Interviewer: How does a nanobody grip a surface where charged side chains, hydrophobic patches and exposed backbone lie side by side? The target is a cupin type-1 domain-containing protein from unclassified Gammaproteobacteria.

Its sequence is: MLLVDVDRSVRRLPIEPDEVAPDGAEVRLLARTENASTAHFRIHPGQVTRAVMHRSIDEIWYVTTGEGEIWMSNNGAVAVQQVALRPGLSLAIPQGTAFQCRNSGRVDLDIIAVQVPPWPGDDEAGIVDSIFDAD

The starting nanobody is: EVQLAESGGGLVEPGGSLRLSCAASGRNFDDYSFGWGRQAPGKQRELVATISRYGSTLYVDSVKGRFTISRDNAKNTVYLQMNSLKPEDTAVYYCNAVDTSDDGIGPNSWGQGTQVTVSS

Predicted structure:
């Protein structure tokens, strides 16, 4: 057994976010292996995320708290799929899918996200033309 | 499951206005988020406006400031007020719904559509 990165083998959900996106979404980095990483997303009531697309990873979401909507469109298409977000929902966001979500509820929207392969860094999430104008 | 029926489409001159209606039948109207999509000839259907169960609205940039989505929960009806219409707005307009309740894992529901034609 090799101990490569103990800080990411076991990780308690931090009180303070590791990153705050310009739209106010909070990111807390969680555990990872060489094959997958996890993160926690928190979206405050009324917030709408920027539309982004992942260049190389698949991401799987599990909603733990709150409610909202996510809009997804495949690479090169303007048609969008709308999915209700609620606790217990799991969804896949394949590589090349543009997505944007809204916390339409009254409490924080909390999501555990799994990235496969592990999150490679800030260049992964490309901002795309918005599905909806959040401003 | 919700059933959606659109009406109010028609022919209008550029700069004109139309109001589309979407009558929703089924249970729990108040638990749905609604939207309006449109499909122009040779293009894929796109969502242009959405309204949450609490009334929060979003628009695509090409219609923001010209289109207004609204809902009347007492009448189980969703509206799209379209002002300053352009030839580019010519499309079939579809009502869209998704159940956002705790128990709702319903498919995206779409109506049959209503034609809007903006002719120069």
């Amino acid at each position: 057994m090799l101990l490569v990165d103990v800080d990411r083998s076991v990780r308690r959900l931090p009180i303070e976010p590791d990153e705050v996106a310009p739209d106010g979404a909070e990111v807390r980095l969680l555990a990872r292996t060489e094959n997958a990483s996890t993160a926690h997303f928190r979206i405050h009531p009324g917030q709408v995320t920027r539309a982004v697309m992942h260049r190389s990873i698949d991401e799987i979401w599990y909603v733990t708290t709150g409610e909202g909507e996510i809009w997804m469109s495949n690479n090169g298409a303007v048609a969008v799929q709308q999915v209700a977000l609620r606790p217990g929902l799991s969804l896949a966001i394949p590589q090349g899918t543009a997505f944007q979500c809204r916390n339409s509820g009254r409490v924080d929207l909390d999501i555990i996200a799994v990235q496969v392969p592990p999150w490679p860094g800030d260049d992964e999430a490309g901002i795309v033309d918005s599905i909806f104008d959040a401003d | 499951e919700v059933q959606l029926a659109e009406s109010g489409g028609g022919l209008v001159e550029p700069g004109g206005s139309l109001r589309l209606s979407c009558a929703a039948s089924g249970r729990n109207f108040d638990d749905y988020s609604f939207g309006w999509g449109r499909q122009a000839p040779g293009k894929q259907r796109e969502l242009v406006a959405t309204i949450s169960r609490y009334g929060s609205t979003l628009y695509v940039d090409s219609v923001k400031g010209r289109f207004t989505i609204s809902r009347d929960n007492a009448k189980n009806t969703v509206y799209l007020q379209m002002n300053s219409l352009k030839p580019e707005d010519t499309a079939v307009y579809y009502c869209n719904a998704v159940d956002t309740s705790d128990d709702g894992i319903g498919p995206n529901s779409w109506g049959q559509g209503t034609q809007v034609t903006v002719s120069s």

Designer: It has to cover nonpolar surface while finding partners for the polar groups it buries. Every structure and binding outcome here is a computed prediction, with nothing measured experimentally. Numbering runs sequentially along each chain, not by an antibody scheme, and each round is judged against the incumbent, the best design so far.

Interviewer: Were the binder to carry p.Gly104Thr, in CDR3, how would it fare?

Designer: Likely far worse than the starting design, which stays. The backbone of binder Gly104 hydrogen-bonds to target Arg86, whereas the threonine variant has no reliable placement on the target. The loop may need a backbone shape that is easy for glycine and awkward for a branched residue.

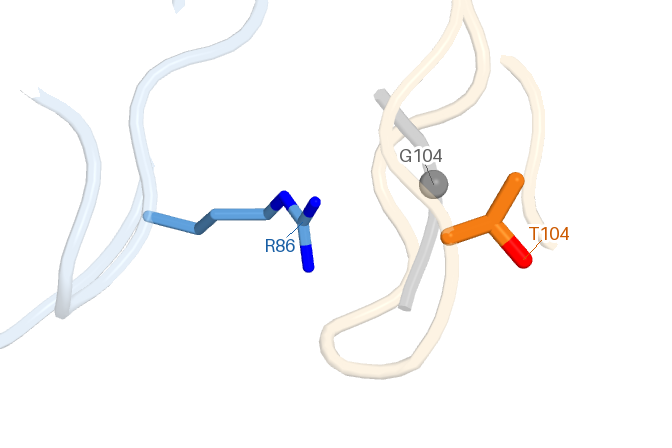
The site of p.Gly104Thr with target Arg86, showing the old residue in gray, the new in orange and the target in blue. Here and below, any dashes link polar atoms that lie close in one sampled model; the text follows the consensus of the predictions, so the two can differ.

Interviewer: Could p.Leu58Gly/p.Asp103Val weaken the interaction?

Designer: Unlikely; the pair is predicted to strengthen it and is carried forward. In CDR2, Leu58 rests against target Val48, Trp71, Arg102 and Phe132, while glycine only grazes the surface. Neighbouring binder Thr57 gains backbone hydrogen bonds to target Arg102 and Asp133, though binder Ser33 and Thr50 give up some contacts. Perhaps CDR2 settles closer. CDR3 position 103 has no lasting contact before or after, but neither substitution can take sole credit.

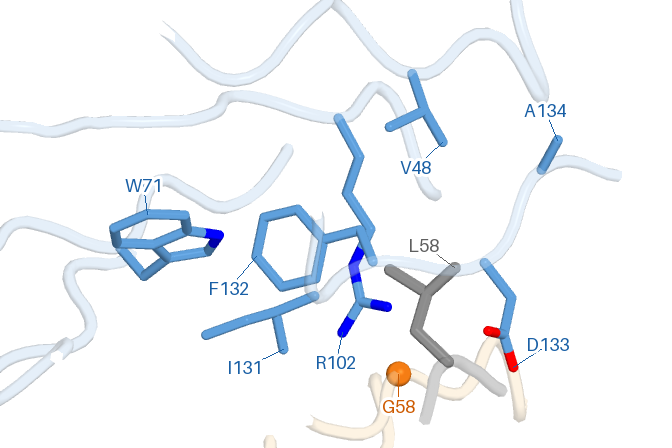
The site of p.Leu58Gly, with target Val48, Trp71, Arg102 and Phe132.

Interviewer: Rate p.Gly106Asn: helps, hurts or neutral?

Designer: It helps predicted binding and joins the incumbent. This CDR3 position goes from no lasting contact to brushing target Val83, Ala84, Arg86 and Leu89. Binder Lys64 gains a hydrogen bond to the backbone of target Ser130, while binder Thr100 loses one to target Arg86. These mixed changes do not clearly explain the gain.

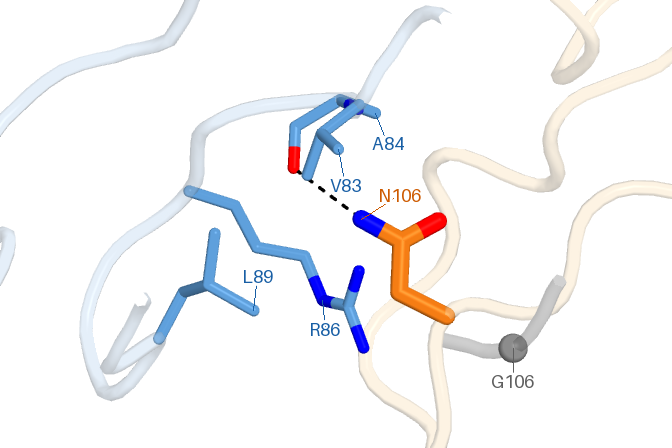
The site of p.Gly106Asn, with target Val83, Ala84, Arg86 and Leu89.

Interviewer: Say the binder takes p.Ser33Phe/p.Gly58Phe. Gain, loss or no real change?

Designer: A large predicted loss. Ser33, in CDR1, hydrogen-bonds to target Glu69, and binder Gly58 lies lightly against target Arg102 and Phe132. With both phenylalanines, no convincing complex emerges. Losing the hydroxyl, crowding CDR2, or both could be responsible.

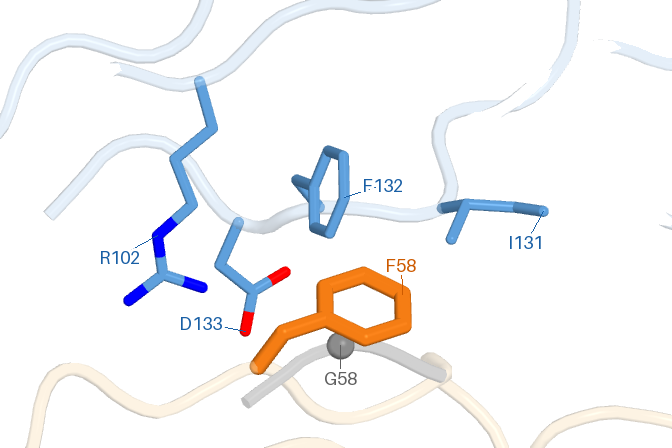
The site of p.Gly58Phe, with target Arg102, Ile131, Phe132 and Asp133.

Interviewer: Predict the consequence of p.Thr50Val for target engagement.

Designer: Much weaker engagement is expected. Thr50, in CDR2, hydrogen-bonds to target Arg102 and sits against target Phe132; with valine, the binding arrangement becomes uncertain. Valine has nearly the same shape but a methyl in place of the hydroxyl, which suggests that the hydrogen bond matters.

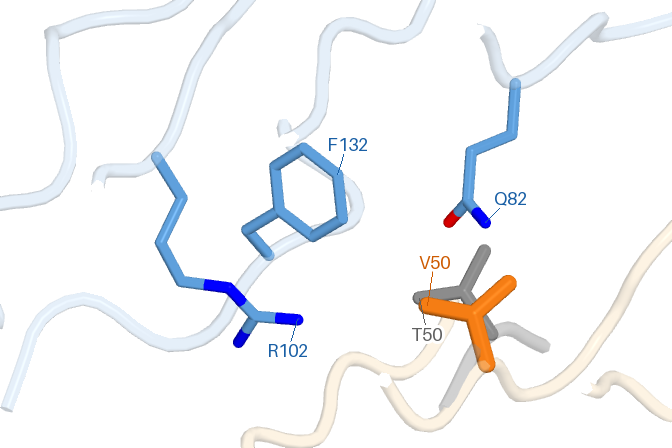
The site of p.Thr50Val, with target Gln82, Arg102 and Phe132.

Interviewer: Does p.Tyr54Ile tend to improve or spoil binding?

Designer: It is predicted to spoil it badly. Tyr54, in CDR2, hydrogen-bonds to target Glu67 and lies over target Ser104 and Gly105. Isoleucine keeps only the Ser104 contact. A purely hydrocarbon side chain seems a poor match for this polar patch.

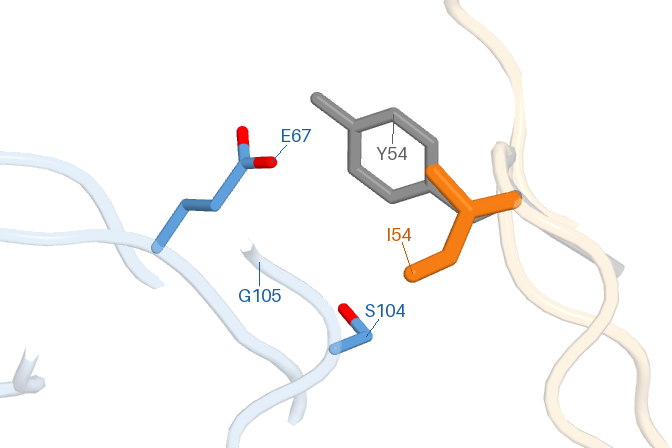
The site of p.Tyr54Ile, with target Glu67, Ser104 and Gly105.

Interviewer: How would a binder carrying p.Tyr59Val fare against the incumbent?

Designer: Likely far worse. This CDR2 position keeps its backbone hydrogen bond with target Ile131, but binder Tyr54, Lys64 and Val98 lose contacts with target Ser104, Ser130 and Ala84, respectively. The local contact does not explain the drop; the tyrosine ring may support the binder's own shape.

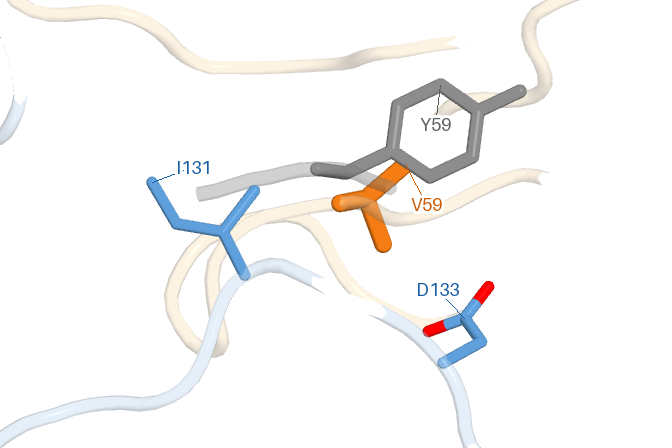
The site of p.Tyr59Val, with target Ile131 and Asp133.

Interviewer: Could p.Asn96Thr/p.Val98Asn weaken the interaction?

Designer: Yes, the prediction is that it weakens it greatly. In CDR3, Asn96 hydrogen-bonds to target Gln82, and Val98 covers the target strand from Gln82 to Ala84. Threonine makes no lasting contact, and the new asparagine only skims the strand. Shorter reach at 96 and added polarity at 98 are both plausible causes, and cannot be separated here.

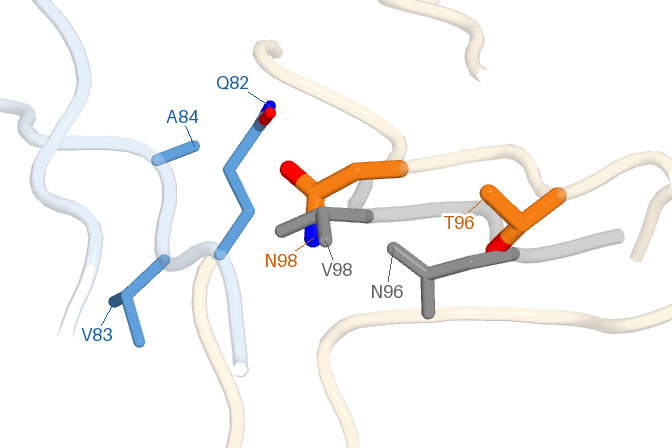
The sites of p.Asn96Thr/p.Val98Asn, with target Gln82, Val83 and Ala84.

Interviewer: Does p.Asp102Met help, hurt or make no difference?

Designer: It hurts predicted binding severely. Asp102, in CDR3, has only a glancing contact with target Arg86, yet the methionine variant finds no dependable fit. Opposite charges attract without tight packing, so losing the carboxylate may matter, though aspartate could also be shaping the loop.

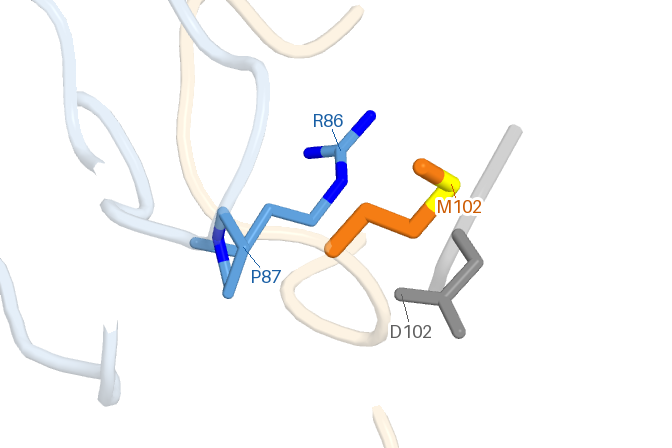
The p.Asp102Met variant laid onto the incumbent's pose, with target Arg86 and Pro87.

Interviewer: Say p.Tyr54Asn goes in. Gain, loss or no real change?

Designer: No real change is predicted, so the incumbent keeps tyrosine. Asparagine gives up the bond to target Glu67, but touches target Ser104 and hydrogen-bonds to its backbone. Binder Leu47 and Asp99 also gain contacts. Set beside isoleucine, this suggests that position 54 needs a hydrogen bond more than a ring, and that the partner can vary.

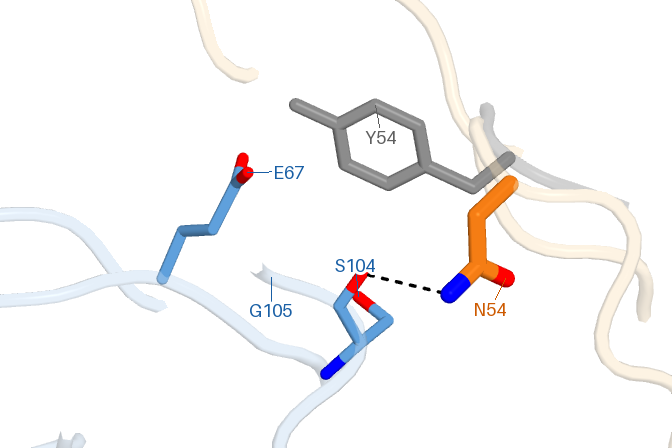
The site of p.Tyr54Asn, with target Glu67, Ser104 and Gly105.

Interviewer: What does p.Gly35Ile/p.Asn108Leu do to engagement?

Designer: It is expected to weaken it sharply. In CDR1, isoleucine presses against target Gln82, which glycine hardly reaches. In CDR3, leucine loses the hydrogen bond that Asn108 makes to that glutamine's backbone, and binder Asn96 loses its bond to the same residue. Added packing apparently cannot replace those polar contacts, though either substitution could be at fault.

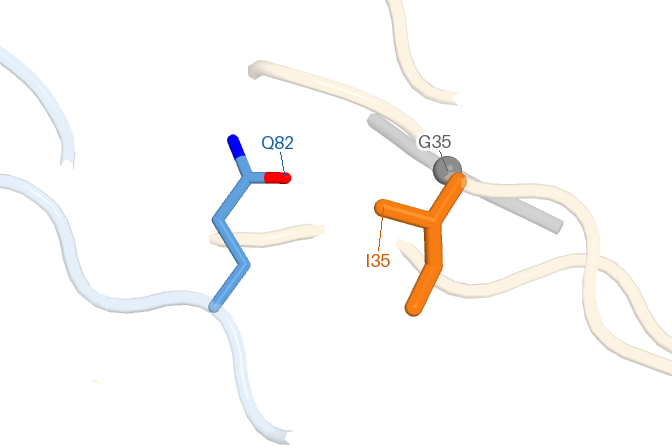
The site of p.Gly35Ile, with target Gln82.

Interviewer: Does p.Thr100Gln tend to improve or spoil binding?

Designer: It improves modelled binding, and this variant becomes the incumbent. Thr100, in CDR3, leans on target Ala84. Glutamine keeps that contact and adds hydrogen bonds to target Glu69 and the backbone of target Gly68. Its longer side chain probably brings the amide to partners that threonine cannot reach.

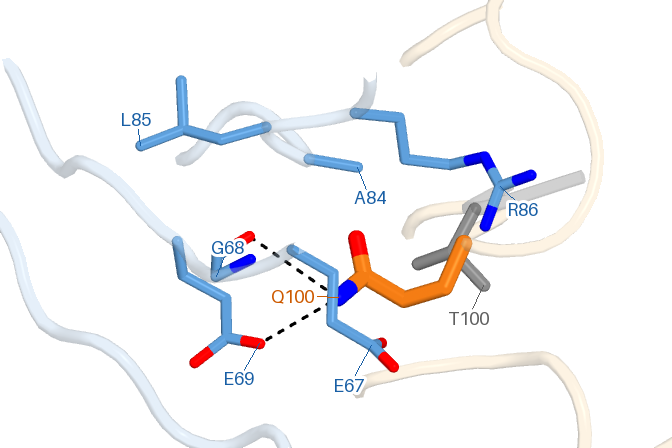
The site of p.Thr100Gln, with target Gly68, Glu69 and Ala84.

Interviewer: Were the binder to carry p.Ser56Trp, how would it compare?

Designer: Likely far worse than the incumbent. This CDR2 position keeps its backbone hydrogen bond to target Arg102, and the indole adds contact with target Gly46 and Ser104. However, binder Phe34, Gln44 and Leu47 lose contacts with target Gln82, Val80 and Ala79, respectively. The bulky ring may lever the binder away from that stretch.

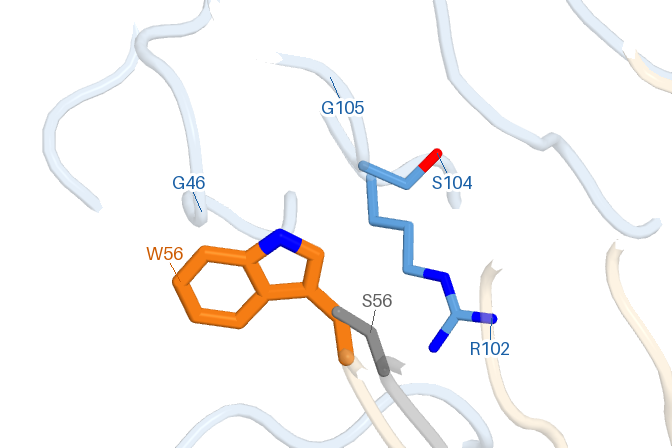
The site of p.Ser56Trp, with target Gly46, Arg102 and Ser104.

Interviewer: Could p.Thr50Tyr weaken the interaction?

Designer: Yes, a steep decline is predicted. Threonine fits against target Arg102 and Phe132, while the tyrosine variant cannot be placed with confidence. Tyrosine has a hydroxyl, but at the far end of a large ring. Taken with valine, this suggests that binder position 50 needs both compactness and polarity.

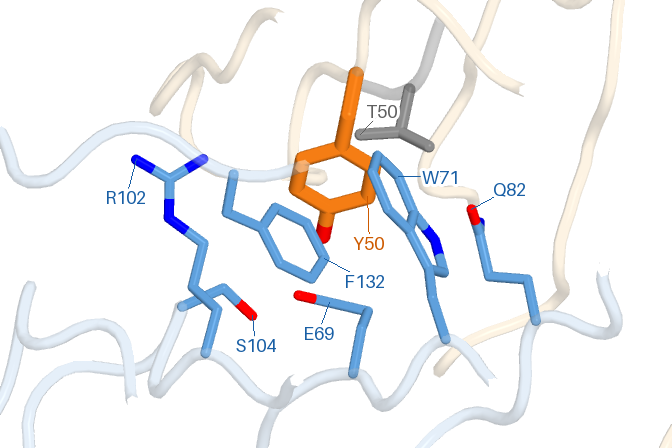
The site of p.Thr50Tyr, with target Trp71, Gln82, Arg102 and Phe132.

Interviewer: Rate p.Ser56Asp: helps, hurts or neutral?

Designer: It hurts computed binding heavily. Binder Ser56 meets target Arg102 through its backbone, and with aspartate no trustworthy arrangement appears. A nearby arginine does not guarantee a salt bridge, and stripping water from a carboxylate is costly. Given tryptophan's result too, the position seems to prefer something small and neutral.

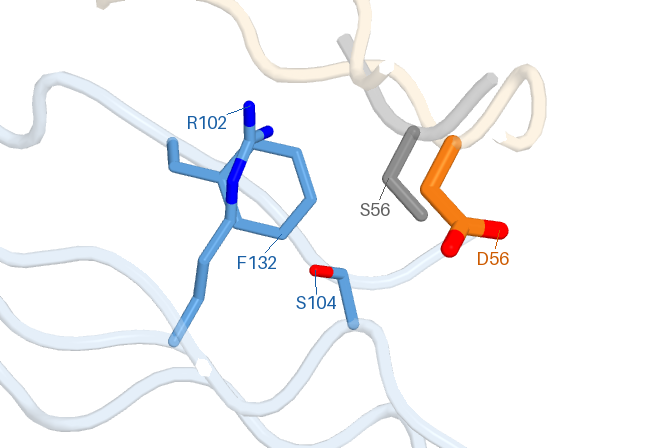
The site of p.Ser56Asp, with target Arg102, Ser104 and Phe132.

Interviewer: Which design comes out best overall?

Designer: The one carrying p.Leu58Gly/p.Thr100Gln/p.Asp103Val/p.Gly106Asn. It is predicted to bind far better than the starting nanobody, with a confidently modelled interface.

Its sequence is: EVQLAESGGGLVEPGGSLRLSCAASGRNFDDYSFGWGRQAPGKQRELVATISRYGSTGYVDSVKGRFTISRDNAKNTVYLQMNSLKPEDTAVYYCNAVDQSDVGINPNSWGQGTQVTVSS

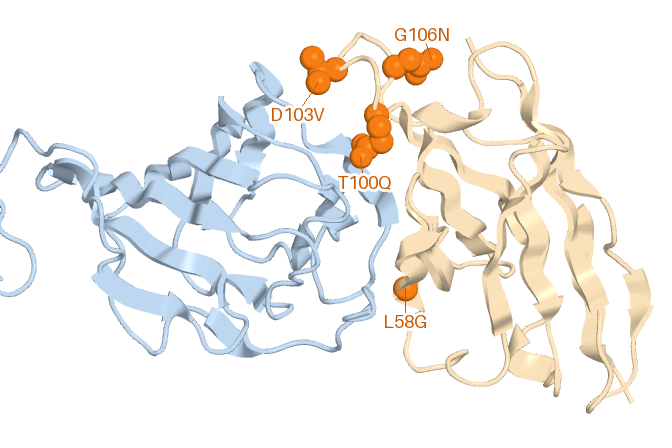
The whole final complex, with the target pale blue, the binder pale orange and side chains that differ from the start as orange spheres.

Interviewer: So what does this target want from a binder?

Designer: The predictions favor a close fit with well-placed hydrogen bonds. In CDR2, that means compact, polar Thr50 and small, neutral Ser56 against target Arg102, with a hydrogen-bonding tyrosine or asparagine at 54 and tyrosine kept at 59. Binder Arg53 forms a salt bridge with target Glu67, and the backbones of binder Thr57 and Tyr59 pair with target Asp133 and Ile131.

In CDR3, they favor the amides of Asn96 and Asn108 around target Gln82, nonpolar Val98 on the same target strand, and Gln100 reaching target Gly68 and Glu69, although the evidence for 96, 98 and 108 comes from paired substitutions. Binder Asp102, Gly104 and Asn106 are worth keeping, as are Gly58 and Val103 together.

They disfavor bulky rings at binder positions 50 and 56, a carboxylate at 56, and hydrocarbon replacements for the polar groups at 50, 54 and 102.